Mutations in a minibinder against a DUF1611 domain-containing protein

The target was a DUF1611 domain-containing protein from a Candidatus Woesearchaeota archaeon.

Target sequence: MHPCAPPLFKKKIEEIYLNFLRIFLGMIEHYSFGEFIVDGKRFESNIVLLGKTVKPARYLPGHDLTLEDIKPLVDFEPEVIIIGTGAYGVMKVKDEIKRYVEERGIKLIIAETKKACDKYNELLRKGVKVAAFLHNTC

Starting binder sequence: SEEDEKNYSPGMREGIRQFREFSKNQYKILSKEYGDTPEFRKEFREAGKKYMKIFKEEMKKIEQ

The predicted pose of the binder on its target:
């Protein structure tokens, strides 16, 4: 009837399960121009995603994604790399980058960042080993 | 069950696998913190059943 032990572990158990559901069903919680919410954290920068981890990424003043930007994603050895080209798709992905990724047997998906976020969440839920570079602004 | 698993999509099967692995790992962590008592085990088991059901329902909505 009355709990003899503190109810703290019951609430904690429910919290860990609710957090699992939130992350699994949509790790990238929000994207709009200039703002990501990922795993409960806000990012105003570009981001790199490696499976279930997220890091801020380099600012691209000339919309110039480079091999150096993509190398950490390739080194992660994912099945799929997703490149988000910005809210308006302004970032261009040079053929050099496309060849570098595809020659290593990694599938490459290039889309505007909103669609890229949705695809990332989808692939992560399916257990696909996925990495991404997501351009935040233009 | 094995029959239920044959009928699940690849995404659902992977989701269930990850849910179970998560539960197993969290049980190890939390039982060390709160004690591996019958009361703790009961609450953990009941939550696992509850949230597995919710998880499956949400996965089906996403896959529609």
């Amino acid at each position: 009837m009355h709990p003899c032990a503190p109810p703290l572990f019951k609430k904690k158990i429910e919290e860990i399960y609710l957090n699992f559901l939130r992350i699994f069903l949509g790790m990238i919680e929000h994207y709009s121009f200039g703002e990501f919410i990922v795993d409960g954290k806000r990012f105003e920068s570009n981001i790199v995603l490696l499976g279930k981890t997220v890091k801020p990424a380099r600012y691209l003043p000339g919309h110039d994604l480079t091999l150096e930007d993509i190398k950490p994603l390739v080194d992660f050895e994912p099945e799929v790399i997703i490149i988000g080209t910005g809210a308006y798709g302004v970032m261009k992905v040079k053929d050099e980058i496309k060849r570098y990724v595809e020659e290593r047997g990694i599938k490459l998906i290039i889309a505007e960042t909103k669609k890229a976020c949705d695809k990332y969440n989808e692939l992560l839920r399916k257990g696909v080993k996925v990495a991404a570079f997501l351009h935040n602004t233009c | 069950s094995e029959e239920d698993e044959k009928n699940y999509s690849p995404g659902m099967r992977e989701g269930i696998r990850q849910f179970r692995e998560f539960s197993k790992n969290q049980y190890k962590i939390l039982s060390k913190e709160y004690g591996d008592t019958p009361e703790f085990r009961k609450e953990f088991r009941e939550a696992g059943k509850k949230y597995m059901k919710i998880f499956k329902e949400e996965m089906k909505k996403i896959e529609q």

Nothing was tested at the bench, so all structures and effects on binding described here are computed predictions.

The first variant combined p.Gly15Asn, in binder helix 2, with p.Glu39Gln, in helix 3. Gly15 had grazed target Phe24 and Arg125, and Glu39 had grazed target Phe9. Relative to the parent, the pair seemed to leave predicted complex formation unaffected. Asn15 rested against Phe24 and Gln39 against Phe9, but these polar side chains probably buried little of either ring. Neither was kept.

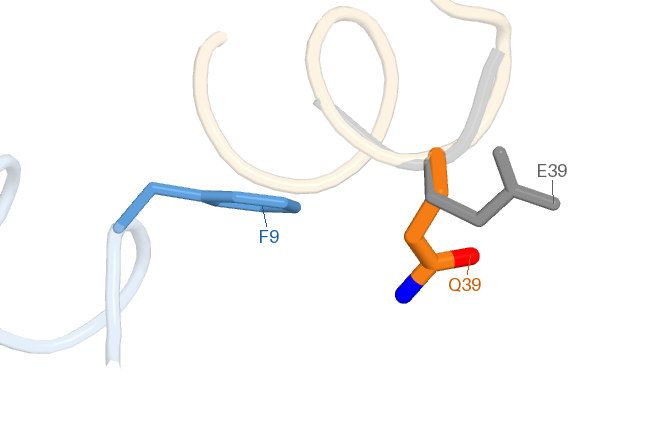
The p.Glu39Gln site beside target Phe9, with the old binder laid onto the new pose, the old side chain in gray, the new one in orange and target residues in blue. Here and below, any dashes link polar atoms that lie close in one sampled model; the text goes by what most predictions agree on, which may be fewer bonds.

The mutation p.Phe19Tyr added a hydroxyl to a helix 2 ring that lay against target Tyr17 and Phe20. Under it, the modelled affinity did not move. Tyr19 kept both partners, and its hydroxyl found no hydrogen bond to the target, so it apparently added nothing. Phe19 stayed.

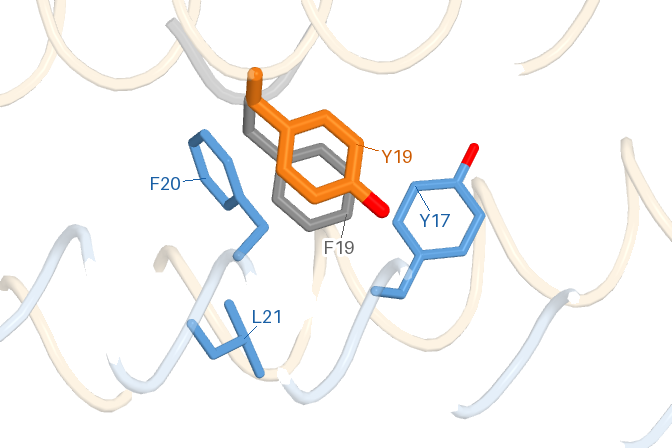
The p.Phe19Tyr site with target Tyr17, Phe20 and Leu21.

One turn along, p.Phe22Met replaced a ring that touched target Ile16, Tyr17 and Phe20. The predicted effect on binding had no clear direction. Met22 held Tyr17 and Phe20 and released Ile16, which binder Leu30 picked up. The hydrophobic patch thus remained covered, perhaps explaining the tie, and the parent stood.

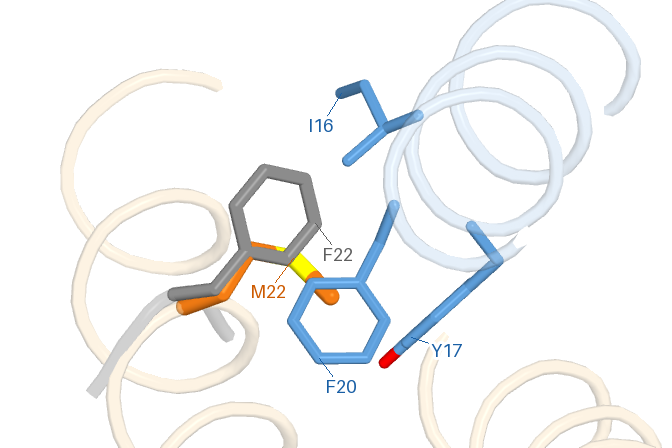
The p.Phe22Met site with target Ile16, Tyr17 and Phe20.

Next, p.Gly15Ile came with p.Phe55Ser. Gly15 had only skimmed the target, whereas Phe55, in helix 3, sat against target Phe20, Leu21 and Phe24. The computed result for binding was parity with the parent. Ser55 scarcely reached the target, but Ile15 met its Phe20 and Leu25. Hydrophobic bulk gained on one helix may have offset that lost on the other. Both mutations were dropped.

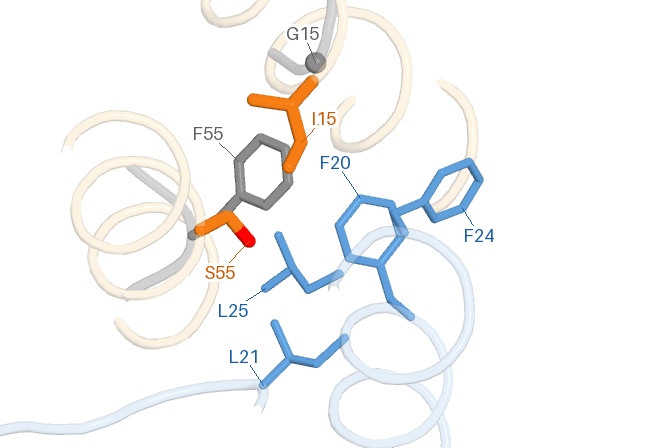
The p.Phe55Ser and p.Gly15Ile sites with target Phe20, Leu21, Phe24 and Leu25, the old binder laid onto the new pose.

With p.Tyr34Phe, a helix 2 residue leaning on target Phe9 and Lys12 lost its hydroxyl. The change appeared neutral for predicted complex formation. Phe34 made the same contacts, suggesting that the ring did the work here. Tyr34 was retained.

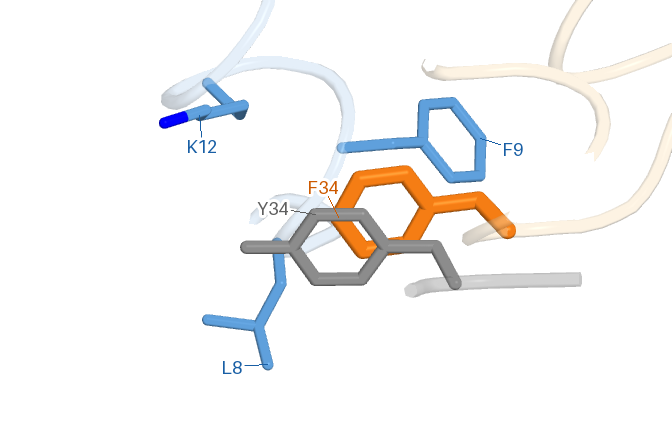
The p.Tyr34Phe site with target Leu8, Phe9 and Lys12.

The mutation p.Phe22His put a smaller, polar ring where Phe22 had met target Ile16, Tyr17 and Phe20. The expected affinity stayed level. His22 touched Ile16 and Phe20 and formed a hydrogen bond to the Ile16 backbone, but lost Tyr17. The new bond may only have repaid the reduced hydrophobic contact, and the variant was set aside.

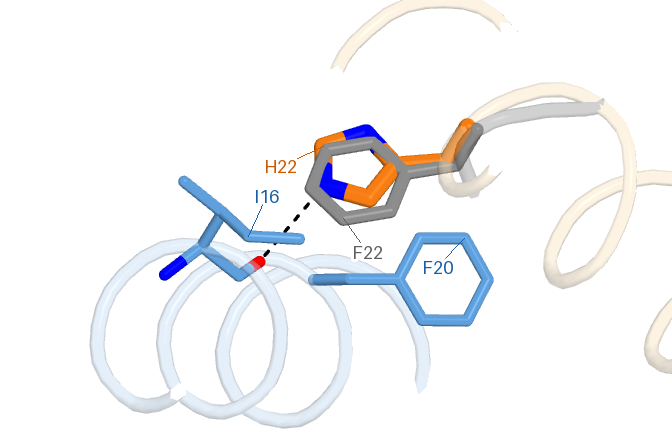
The p.Phe22His site with target Ile16 and Phe20, the old binder laid onto the new pose.

In helix 2, p.Gln26Met removed an amide from a side chain resting on target Ile16. Predicted binding shifted neither up nor down. Met26 also touched only Ile16, so its greater hydrophobicity seemed to find no further surface to bury. Gln26 remained.

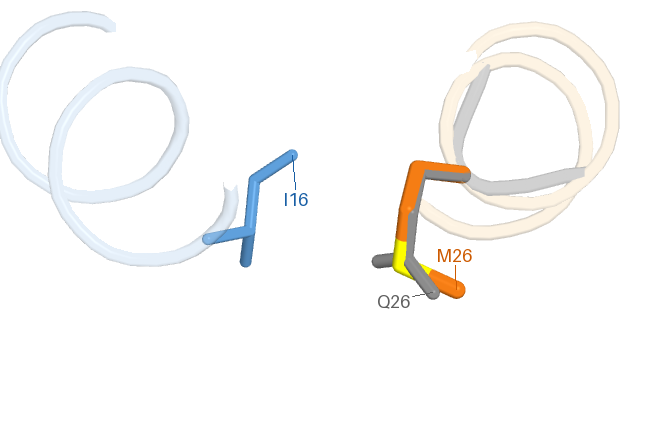
The p.Gln26Met site with target Ile16.

The following variant paired p.Phe22Met with p.Ile62Val. Phe22 had covered target Ile16, Tyr17 and Phe20, and Ile62, late in helix 3, had touched target Leu25. In the model, this variant bound on a par with the parent. Met22 again gave up Ile16, and the shorter Val62 met target Arg125 instead of Leu25. The helix end appeared able to trade partners cheaply, and neither mutation was carried forward.

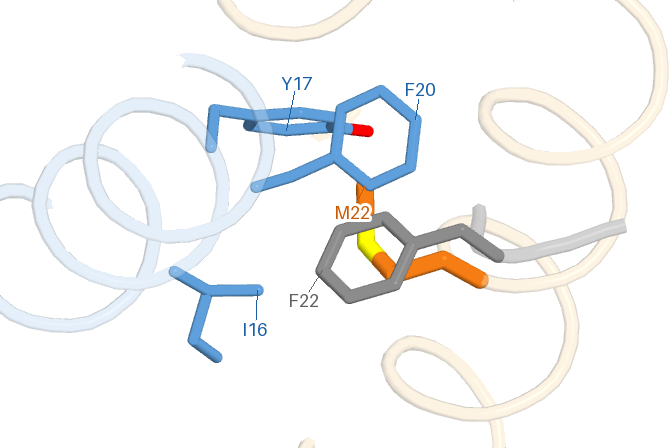
The p.Phe22Met site with target Ile16, Tyr17 and Phe20.

Then p.Gly11Arg, in helix 2, was combined with p.Glu58Arg, in helix 3. Gly11 had brushed target Arg125, and Glu58 had lain against target Leu25. Relative to the parent, the pair was predicted to favor complex formation. Arg58 kept Leu25, reached target Gly40 and formed a salt bridge with target Glu29, while Arg11 made only glancing contact with target Phe24. Reversing a charge near an acidic target residue was a plausible cause, although neither mutation was tried alone. This variant became the parent.

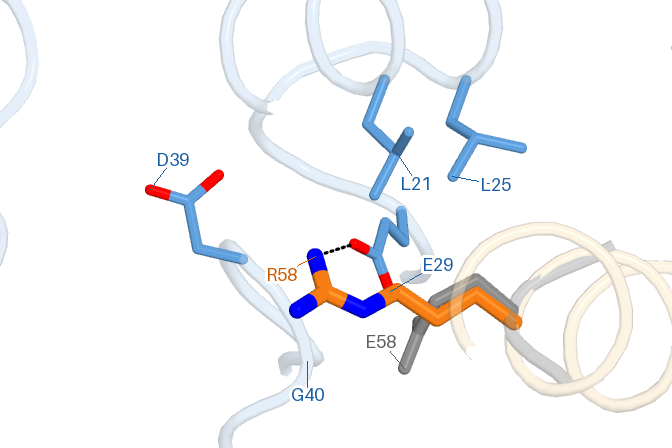
The p.Glu58Arg site with target Leu21, Leu25, Glu29, Asp39 and Gly40, the old binder laid onto the new pose.

On that parent, p.Gln26Glu placed a negative charge on the side chain touching target Ile16. The computed affinity held steady. Glu26 preserved the contact. As with methionine, the aliphatic stem probably supplied it, leaving the tip free to vary. The mutation was not adopted.

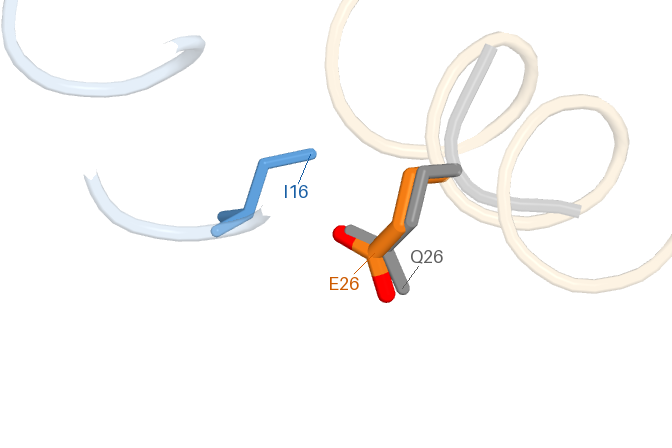
The p.Gln26Glu site with target Ile16.

The mutation p.Phe22Leu put a branched aliphatic side chain in place of the ring against target Ile16, Tyr17 and Phe20. The direction of predicted binding was upward. Leu22 retained all of these partners, which neither methionine nor histidine had done on the earlier parent. Phenylalanine had also reached them, however, so contacts alone did not explain the gain. Leucine's compact shape or its preference for helices may have helped. It joined both arginines in the new parent.

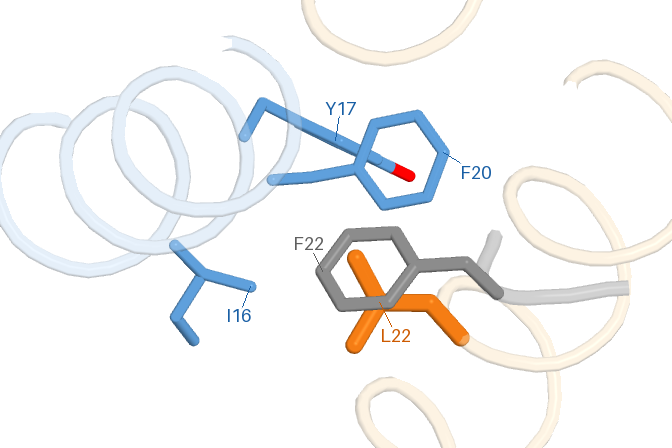
The p.Phe22Leu site with target Ile16, Tyr17 and Phe20.

The same exchange in helix 3, p.Phe55Leu, altered a residue now seated among target Phe20, Leu21, Phe24 and Leu25. For modelled binding, the result was a tie with the parent. Leu55 reached the same residues, suggesting that this patch accepted aliphatic and aromatic side chains alike. Phe55 was left in place.

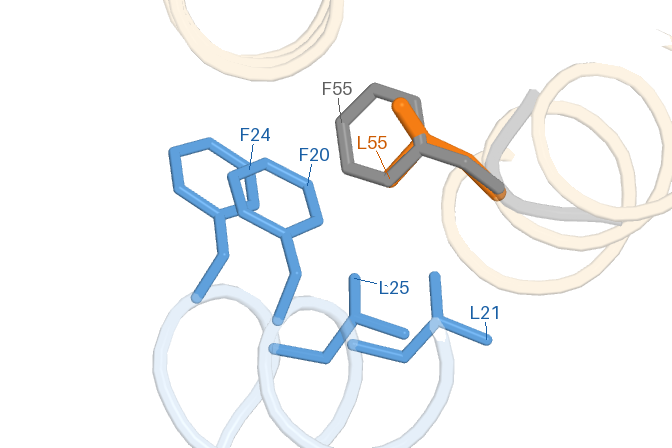
The p.Phe55Leu site with target Phe20, Leu21, Phe24 and Leu25.

Another variant joined p.Phe19Trp to p.Ile54Val. Phe19 had sat against target Tyr17 and Phe20, while Ile54, in helix 3, had only brushed target Leu21. Together, the mutations seemed to disfavor complex formation in the prediction. Both new residues kept the old contacts, but binder Tyr51 lost its hold on Leu21. The bulky indole may have disturbed the fit, or valine may have supported the helix less well, and the two effects could not be separated. The parent stood.

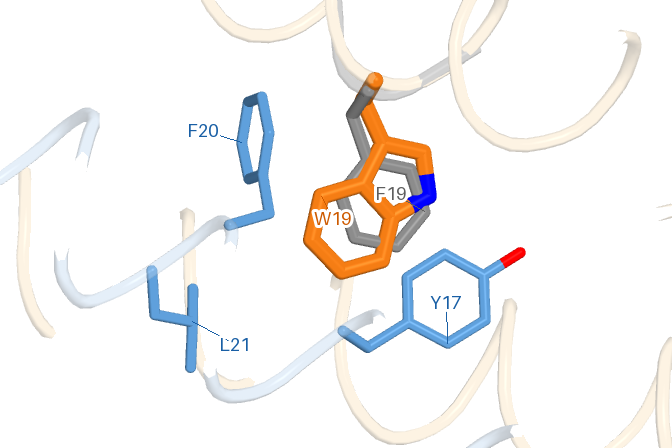
The p.Phe19Trp site with target Tyr17, Phe20 and Leu21.

Next, p.Ser23Lys accompanied p.Phe55Leu. Ser23, in helix 2, had formed a hydrogen bond to target Tyr17, and Phe55 had contacted target Phe20, Leu21, Phe24 and Leu25. Under these mutations, the predicted affinity was essentially unchanged. Lys23 lay along Tyr17 without the hydrogen bond, and Leu55 lost Phe24. Since p.Phe55Leu alone had been neutral, the serine's bond appeared replaceable by packing. Neither mutation was kept.

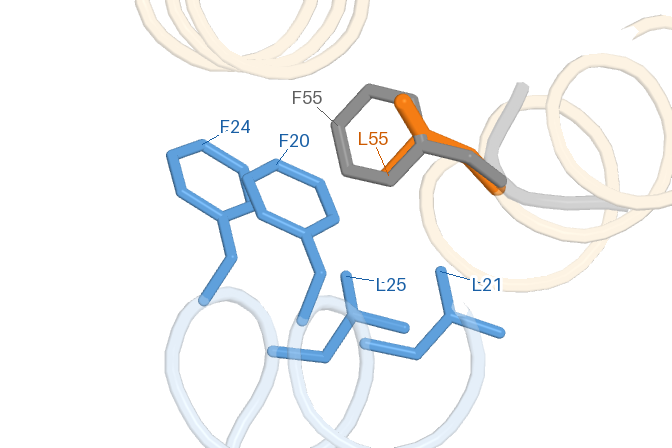
The p.Phe55Leu site with target Phe20, Leu21, Phe24 and Leu25.

With p.Glu39Tyr, an aromatic ring replaced an acid that by now rested on target Phe9. Computed binding showed no shift either way. Tyr39 kept Phe9 and added Pro7 in a target loop, while binder Leu30 and Tyr51 lost touch with target Ile16 and Leu21, respectively. Any benefit at this edge may have been small or cancelled elsewhere. Glu39 stayed.

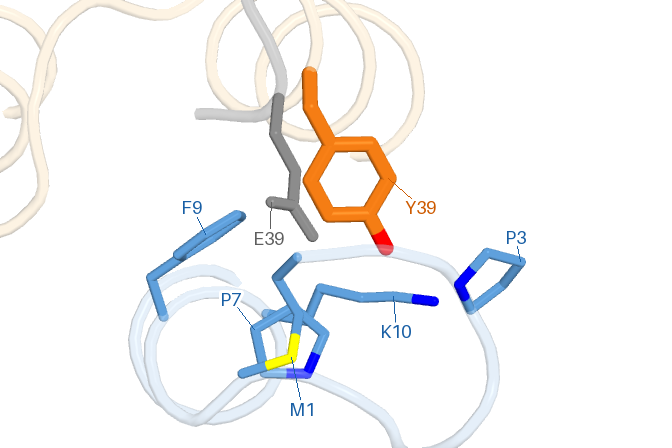
The p.Glu39Tyr site with target Met1, Pro3, Pro7, Phe9 and Lys10.

The mutation p.Glu14Arg reversed the charge of a helix 2 residue that just grazed target Phe24. The predicted result for binding was a loss relative to the parent. Arg14 touched Phe24 just as lightly, so the contacts offered no explanation. One possibility was excess positive charge close to binder Arg11, which itself lay near target Arg125. Glu14 was retained.

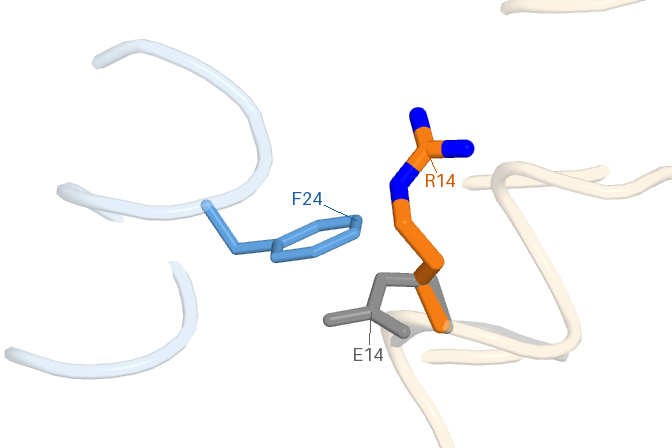
The p.Glu14Arg site with target Phe24.

In helix 3, p.Arg58Met was paired with p.Met59Tyr. Arg58 had touched target Leu25 and Gly40, with a salt bridge to target Glu29 and a hydrogen bond to the backbone of target Asp39. Met59 had rested on Leu25. Relative to the parent, the pair was predicted to disfavor complex formation strongly. Met58 lay against Leu25 and Glu29 but made neither polar bond, and Tyr59 contacted target Phe24 and Leu25. Losing the arginine's bonds was the likeliest cause, though the larger tyrosine could have contributed. Both mutations were discarded.

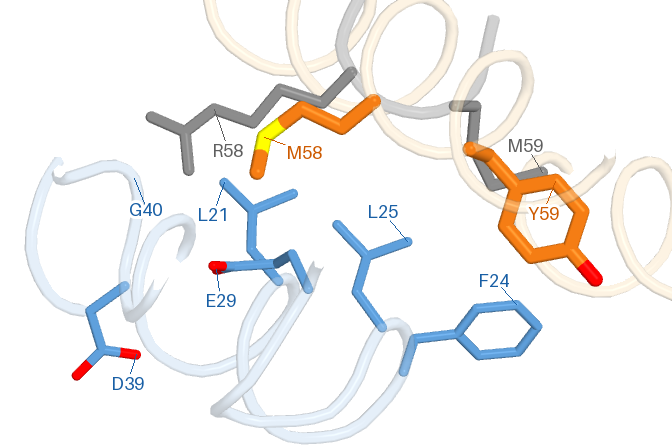
The p.Arg58Met and p.Met59Tyr sites with target Leu21, Phe24, Leu25, Glu29, Asp39 and Gly40.

The best design overall carried p.Gly11Arg, p.Phe22Leu and p.Glu58Arg. It was predicted to bind far better than the starting binder, with a confidently modelled interface in which Arg11 also formed a hydrogen bond to the backbone of target Phe24.

Final binder sequence: SEEDEKNYSPRMREGIRQFRELSKNQYKILSKEYGDTPEFRKEFREAGKKYMKIFKERMKKIEQ

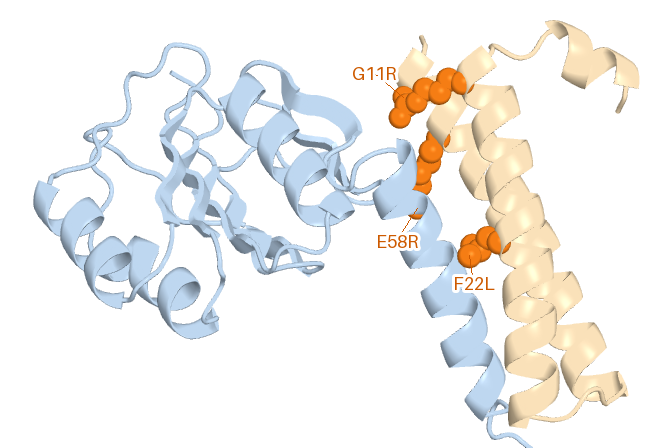
The whole final complex, with the target in pale blue, the binder in pale orange and the side chains that differ from the start as orange spheres.

Overall, the predictions favored two binder helices covering the target's largely hydrophobic helical face from Phe9 to Leu25. Binder Phe19 and Leu22 covered target Tyr17 and Phe20, with leucine the preferred residue at position 22. Binder Tyr51, Phe55 and Met59 together covered the stretch from target Tyr17 to Leu25, and leucine served equally at 55. Binder Tyr34 and Phe40 met target Phe9, and Phe44 met target Ile13. Around this core, the favored design paired charges, binder Lys50 with target Glu14 and binder Arg58 with target Glu29. Most of these positions were never varied alone, so their importance was inferred largely from contacts.

Binder positions 23, 26 and 39 tolerated the substitutions tried, and extra hydrophobicity at 26 or 39 brought no predicted gain. The predictions argued against arginine at binder position 14, against tryptophan at 19 combined with valine at 54, and most strongly against giving up Arg58 for methionine alongside tyrosine at 59.